Substitutions in a nanobody designed against an HPr domain-containing protein

The target was an HPr domain-containing protein from Propionispora.

Target sequence: MTRRSVEIISKNSLHPRRAAVFARAAGHFKCEIAVINGDYRVDGKSILGLISLEPQQGARIIIETDGEDEVRAVETLAKILEGQQI

Starting nanobody, numbered sequentially rather than by an antibody scheme: QVQLVESGGGLVQAGGSLRLSCAASGSTSSIYGMGWYRQAPGKQREVVATSRDEGRTYYADSVKGRFTISRDNDKNTVDLQMNNLKPEDTADYYCRAEVYIGGYRSRIYWGQGTQVTVSS

Predicted structure:
């Protein structure tokens, strides 16, 4: 299992279009993927899960990946989330 | 709410064994995953071992072959058998539970921790 922390600069980082981009990318990996905001965890392959997370500006989001492709998954998904910070 | 109580920590010589136990109480019907994490002084908290509902387990590379996680879903407990302990295993050990709360979300609960000290 690999964990990566990403700071949210824009509260729009997981609105529906961006959540769909993230979830689609996550769906290409075989590992289990979780996105964590504080005490709340969602399935990183679920668009509806990601939308429900609603991170505040400045929140530290954790991506947890567990499986054979976990390292590639966490690196890819962290970059997607970082690139959605406008 | 879910409460987690760890036990079994202590001082042990290198090469020794300890068994950690974690009991969940409260609203436990939706626990779908439990695991053990550890934090050494000045370091980030790291995963040690996890157990999910499908019976799938994970172990950190540093503990594979030495540690065994076991989960009892009827008692809502998760145990960590730690064998061939090394000084680098010295840390506070924390139980974590993941609980379904609906709306595509789970909630994470942590125990208060139990200290393990391995002397050379």
């Amino acid at each position: 299992m690999t964990r990566r922390s990403v700071e949210i600069i824009s509260k729009n980082s997981l609105h529906p279009r961006r959540a769909a981009v993230f979830a689609r990318a996550a769906g290409h990996f075989k590992c289990e993927i979780a996105v964590i905001n504080g005490d709340y965890r969602v399935d990183g392959k679920s668009i509806l899960g990601l939308i429900s997370l609603e991170p505040q500006q400045g929140a530290r989001i954790i991506i947890e990946t567990d499986g054979e492709d976990e390292v590639r998954a966490v690196e890819t998904l962290a970059k997607i989330l970082e690139g959605q910070q406008i | 709410q879910v409460q987690l109580v760890e036990s079994g920590g202590g001082l042990v010589q290198a090469g020794g064994s300890l068994r950690l136990s974690c009991a969940a109480s409260g609203s436990t019907s939706s626990i779908y995953g439990m695991g053990w994490y550890r934090q050494a002084p000045g370091k980030q908290r790291e995963v040690v071992a996890t157990s999910r509902d499908e019976g799938r387990t994970y172990y950190a590379d540093s503990v594979k072959g030495r540690f065994t996680i076991s989960r009892d879903n009827d008692k809502n407990t998760v145990d960590l058998q730690m064998n061939n302990l090394k000084p680098e295993d010295t840390a506070d050990y924390y139980c974590r539970a993941e609980v379904y709360i609906g709306g595509y979300r789970s909630r994470i609960y942590w125990g208060q921790g139990t200290q393990v000290t391995v002397s050379s």

All structures and outcomes here were computed from predicted binding interfaces, not measured.

1. Changing tyrosine 32 to asparagine in CDR1 left the ranking about the same, and the starting design remained the parent. The tyrosine had hydrogen-bonded to target Arg41, whereas the shorter asparagine made no lasting contact. Binder Glu98 now packed against that arginine and binder Arg96 lay near it. The hydrogen bond appeared dispensable.

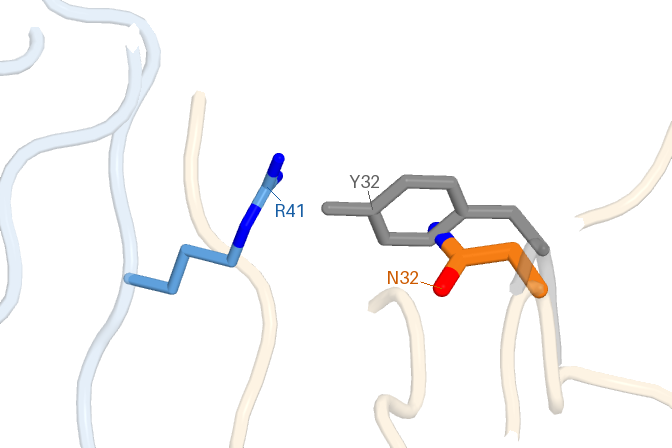
Tyrosine 32 to asparagine beside target Arg41, with the old side chain gray, the new one orange and target residues blue. Throughout, dashed lines are the polar contacts of just the one model drawn; the text follows the consensus of the predictions, so the two can differ.

2. With isoleucine 108 to histidine in CDR3, the design ranked far worse and was discarded. Ile108 had rested against target Ile36, Asp39 and Arg41 and shared a backbone hydrogen bond with Asp39. The variant could not be placed reliably on the target, so its contacts were unknown. A polar ring probably suited this spot less than a branched hydrocarbon.

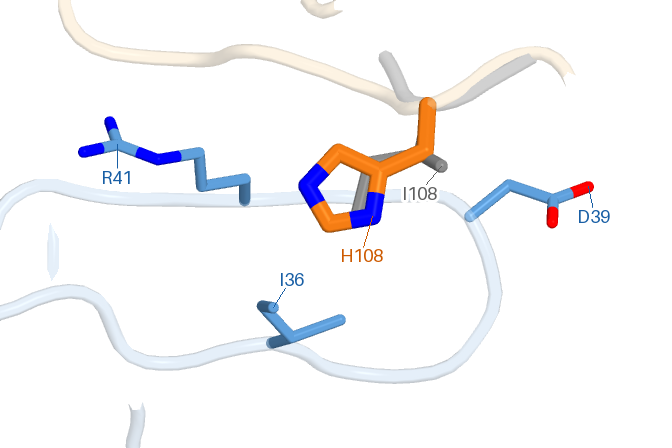
Isoleucine 108 to histidine, overlaid on the parent's pose, with target Ile36, Asp39 and Arg41.

3. Substituting glutamate 98 to aspartate in CDR3 gave a design that outperformed the parent in silico and replaced it. Glutamate had formed a salt bridge with target Arg41 but also approached the negative target Glu64. Aspartate only grazed Arg41 in this structure, and binder Arg96 came near that arginine. The shorter acid may have helped by avoiding repulsion from Glu64.

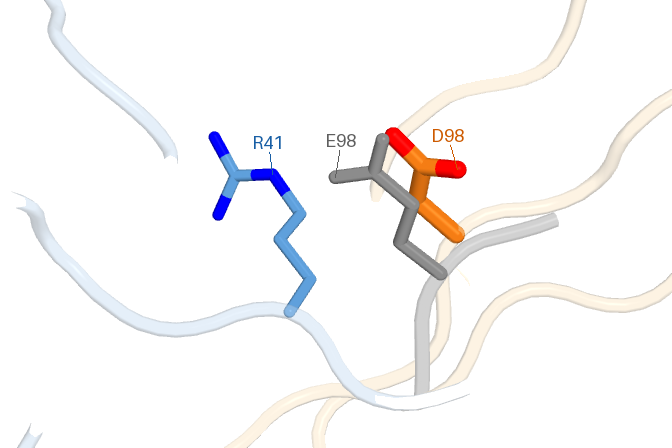
Glutamate 98 to aspartate beside target Arg41.

4. Tyrosine 100 to arginine, in CDR3, ranked better and was carried forward. Neither side chain touched the target consistently. Nearby, binder Tyr104 gained a backbone hydrogen bond with target Asp43, and binder Arg107 settled against target Tyr40. The benefit may have been indirect, arising from the shape of the loop.

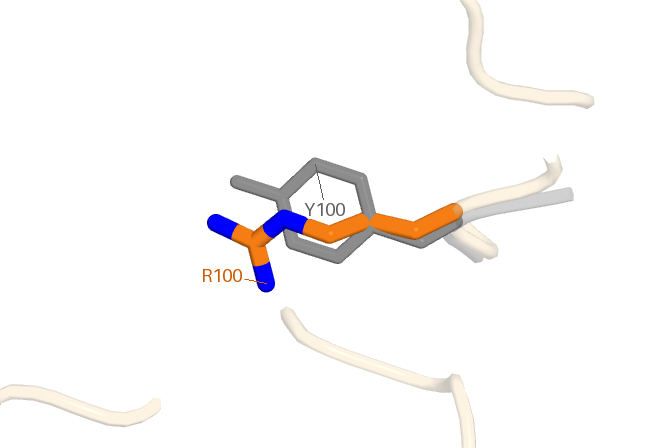
Tyrosine 100 to arginine, with no target residue close enough to draw.

5. The CDR3 substitution arginine 105 to methionine performed on a par with the parent and was not kept. In the parent, the arginine lay against target Tyr40; methionine also reached target Val42 and Ser52. A long, flexible side chain seemed to serve with or without a charge, and the wider contact brought no evident advantage.

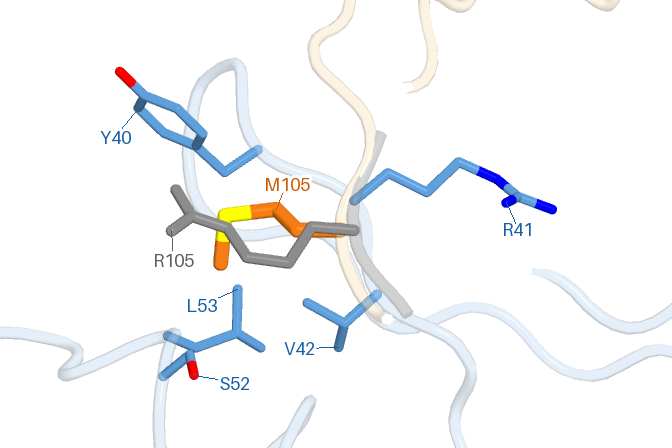
Arginine 105 to methionine near target Tyr40, Val42 and Ser52.

6. Together, arginine 56 to tyrosine in CDR2 and isoleucine 101 to histidine in CDR3 ranked far worse, so the parent stayed. Arg56 had formed salt bridges with target Glu32 and Asp66, while the neutral tyrosine only hydrogen-bonded to and packed against Asp66. His101 lost isoleucine's contact with target Tyr40. Binder Asp98, which bridged to target Arg41 in this parent, lost that link, and the backbone bond to target Asp43 also went. Either substitution could have been responsible.

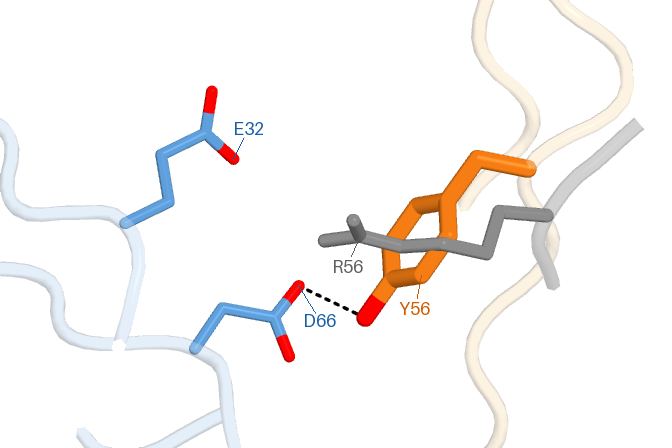
Arginine 56 to tyrosine beside target Glu32 and Asp66.

7. Tyrosine 32 to phenylalanine in CDR1, with tyrosine 58 to arginine in CDR2, made the design more likely to bind, by the model, and it became the parent. Phe32 packed against target Arg41 instead of hydrogen-bonding to it. Position 58 gave up packing and a backbone-directed hydrogen bond at target Met1 for a salt bridge with target Asp66, which binder Arg56 relinquished. Arginine plausibly suited this acidic patch, although the credit could not be divided between the substitutions.

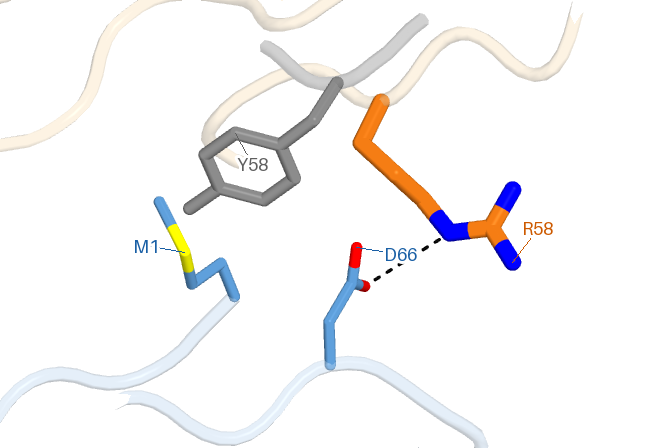
Tyrosine 58 to arginine with target Met1 and Asp66.

8. Arginine 107 to lysine, in CDR3, made little difference to the ranking and was not adopted. Arginine had both packed against target Asp39 and formed a salt bridge with it. Lysine kept the packing and the positive charge but not the bridge, suggesting that the bridge itself was not essential.

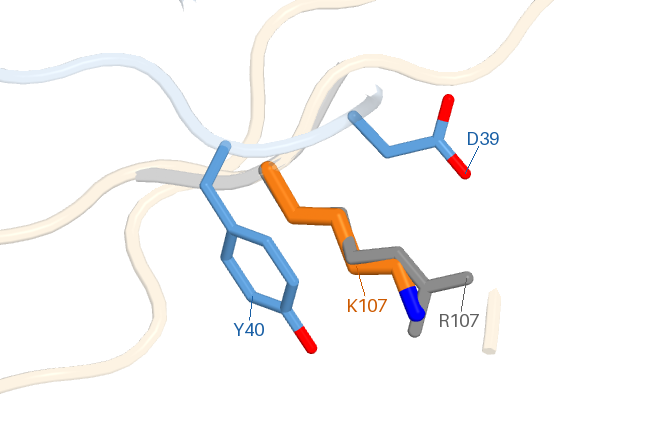
Arginine 107 to lysine beside target Asp39 and Tyr40.

9. At the same position, arginine 107 to serine underperformed in silico and was dropped. The small, neutral serine merely brushed target Asp39 and Tyr40. Binder Arg105 lost touch with target Ser52, although the backbone bond to target Asp43 returned. Taken with the lysine trial, this suggested that length, positive charge or both mattered here.

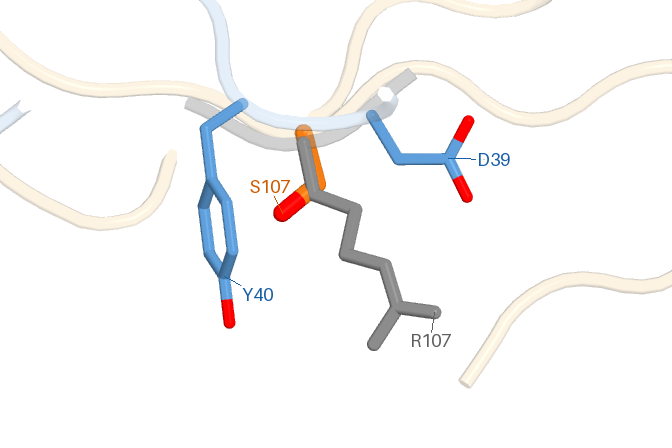
Arginine 107 to serine beside target Asp39 and Tyr40.

10. Serine 30 to glycine in CDR1 and threonine 57 to isoleucine in CDR2 together ranked level with the parent, which was retained. Neither position had a persistent contact with the target before or after, consistent with the unchanged ranking.

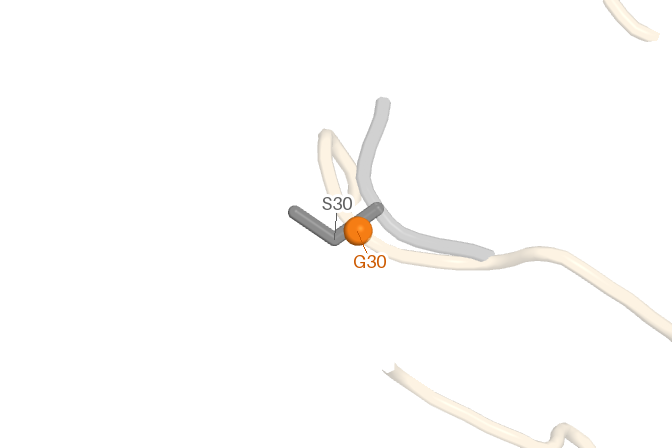
Serine 30 to glycine, with no target residue close enough to draw.

11. Phenylalanine 32 to proline in CDR1, plus arginine 105 to histidine and arginine 107 to leucine in CDR3, ranked far worse and went no further. Proline lost the contact with target Arg41. His105 kept target Val42 but not Tyr40 or Ser52, and Leu107 packed against target Asp39 and Tyr40 without a salt bridge. Lost packing, lost charge or proline's constraint on the backbone could each have contributed.

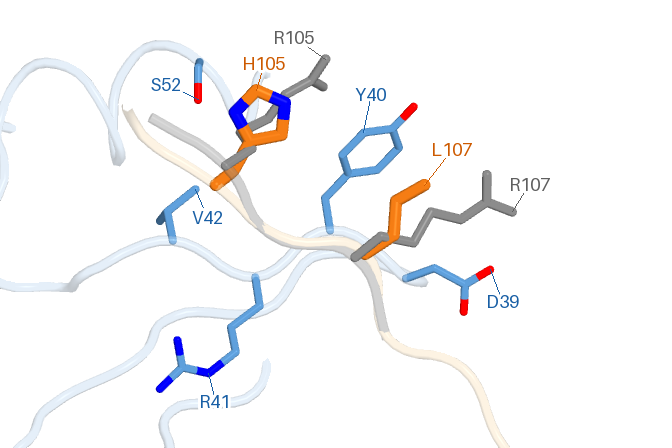
Arginine 105 to histidine and arginine 107 to leucine along target Asp39, Tyr40, Arg41, Val42 and Ser52.

12. Aspartate 98 to serine, in CDR3, left the design far less likely to bind, by the model, and was rejected. The salt bridge with target Arg41 gave way to a glancing contact. Because this substitution was made alone, it was good evidence for an acid here, perhaps also to offset the positive binder Arg96 near that same arginine.

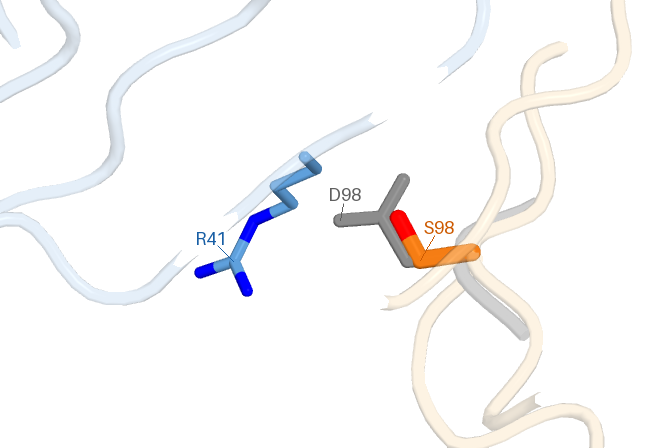
Aspartate 98 to serine beside target Arg41.

13. Combining phenylalanine 32 to tyrosine in CDR1 with arginine 96 to glutamate and tyrosine 104 to isoleucine in CDR3 ranked far worse, and the parent stood. Tyr32 made no stable contact with target Arg41. Arg96 had sat near target Arg3 and Arg41, but reversing its charge sacrificed a salt bridge with target Glu64 and created no new one. Ile104 reached only Leu48 of the target helix, where tyrosine had also covered Gly49. The bridge from binder Arg52 to target Glu32 disappeared too, so no single cause could be assigned.

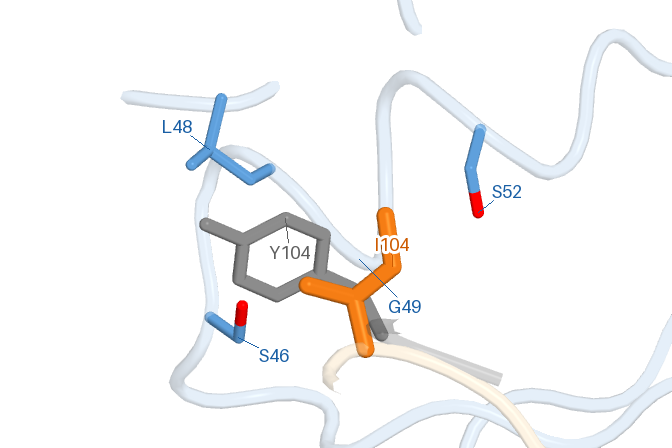
Tyrosine 104 to isoleucine near target Leu48 and Gly49.

14. Threonine 57 to isoleucine in CDR2, with glycine 102 to valine and arginine 105 to methionine in CDR3, outperformed the parent in silico, and all were carried forward. Positions 57 and 102 still had no regular target contact, and Met105 kept target Val42 while losing Tyr40 and Ser52. Binder Arg56 regained its bridge to target Asp66, and binder Tyr104 its backbone bond to target Asp43. Ile57 and Met105 had appeared in earlier neutral trials, so loop stiffening by Val102 was a possible explanation, but it was never tested alone.

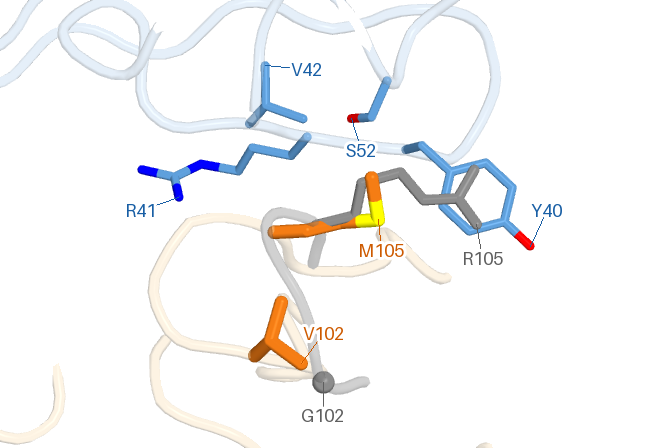
Arginine 105 to methionine and glycine 102 to valine, with target Tyr40, Arg41, Val42 and Ser52.

15. Threonine 50 to asparagine in CDR2, with serine 106 to lysine and isoleucine 108 to phenylalanine in CDR3, underperformed by a wide margin in silico and was set aside. Asn50 lost a faint contact with target Met1. Lys106 kept the backbone pairing with target Arg41 but put a positive charge beside it. Phe108 retained its backbone bond and Arg41 contact, yet no longer packed against target Ile36 or Asp39. Binder Phe32, Tyr37 and Val47 also lost contacts. Repulsion and poor fit were both plausible causes.

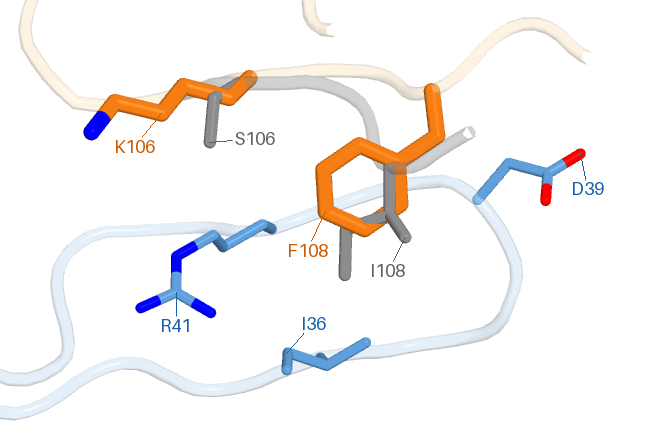
Isoleucine 108 to phenylalanine and serine 106 to lysine with target Ile36, Asp39 and Arg41.

16. Arginine 58 to tyrosine in CDR2 and aspartate 98 to glutamate in CDR3, both returns to starting residues, ranked far worse and were not kept. Tyr58 packed against target Met1 instead of bridging to target Asp66, and binder Arg56 lost its Asp66 bridge as well. Glu98 still bridged to target Arg41, but binder Phe32 no longer packed there. The result agreed with trials 3 and 7 without separating the substitutions.

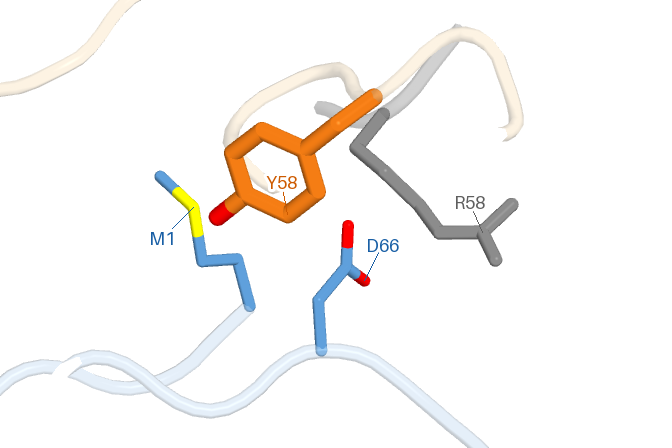
Arginine 58 to tyrosine with target Met1 and Asp66.

17. Threonine 50 to alanine in CDR2, paired with isoleucine 101 to tyrosine in CDR3, ranked worse, leaving the parent in place. Alanine lost the light touch on target Met1, while Tyr101 packed against target Tyr40 as isoleucine had. Elsewhere, the links from binder Arg56 to target Asp66 and binder Tyr104 to target Asp43 were lost, as was the packing of binder Ile108 on target Asp39. The local changes alone did not explain the decline.

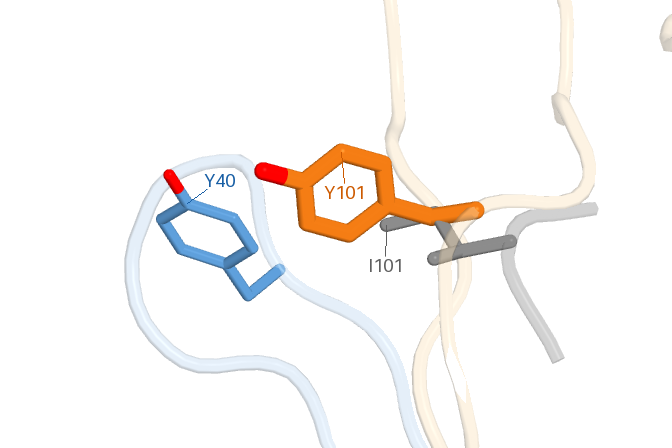
Isoleucine 101 to tyrosine beside target Tyr40.

The best design came from trial 14. It carried Phe32, Ile57, Arg58, Asp98, Arg100, Val102 and Met105, ranked far better than the start, and had a confidently predicted interface.

Final sequence: QVQLVESGGGLVQAGGSLRLSCAASGSTSSIFGMGWYRQAPGKQREVVATSRDEGRIRYADSVKGRFTISRDNDKNTVDLQMNNLKPEDTADYYCRADVRIVGYMSRIYWGQGTQVTVSS

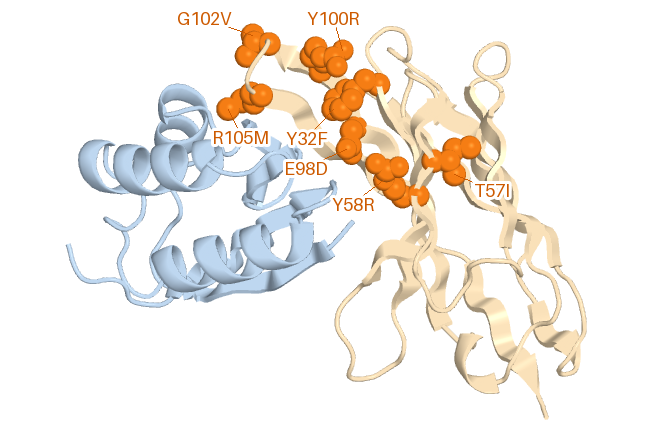
The final complex, with the target pale blue, the binder pale orange and side chains that differ from the start as orange spheres.

Overall, the predictions favored a CDR3 whose backbone paired with target Asp39, Arg41 and Asp43, at binder positions 108, 106 and 104. Around target Arg41, the clearest preferences were for a short acid at binder position 98 and isoleucine at 108, with Phe32 and a small Ser106 alongside. Binder position 107 favored a long, basic side chain by target Asp39, while 105 accepted arginine or methionine by target Val42.

Support was less direct where substitutions came in groups. There the predictions favored binder arginines at 52, 56 and 58 facing target Glu32 and Asp66, and at 96 facing target Glu64, along with binder Ile101 on target Tyr40 and binder Tyr104 over target Leu48 and Gly49. They argued most clearly against histidine at binder position 108 and serine at 98 or 107, and more tentatively against removing those arginines or adding a positive charge beside target Arg41.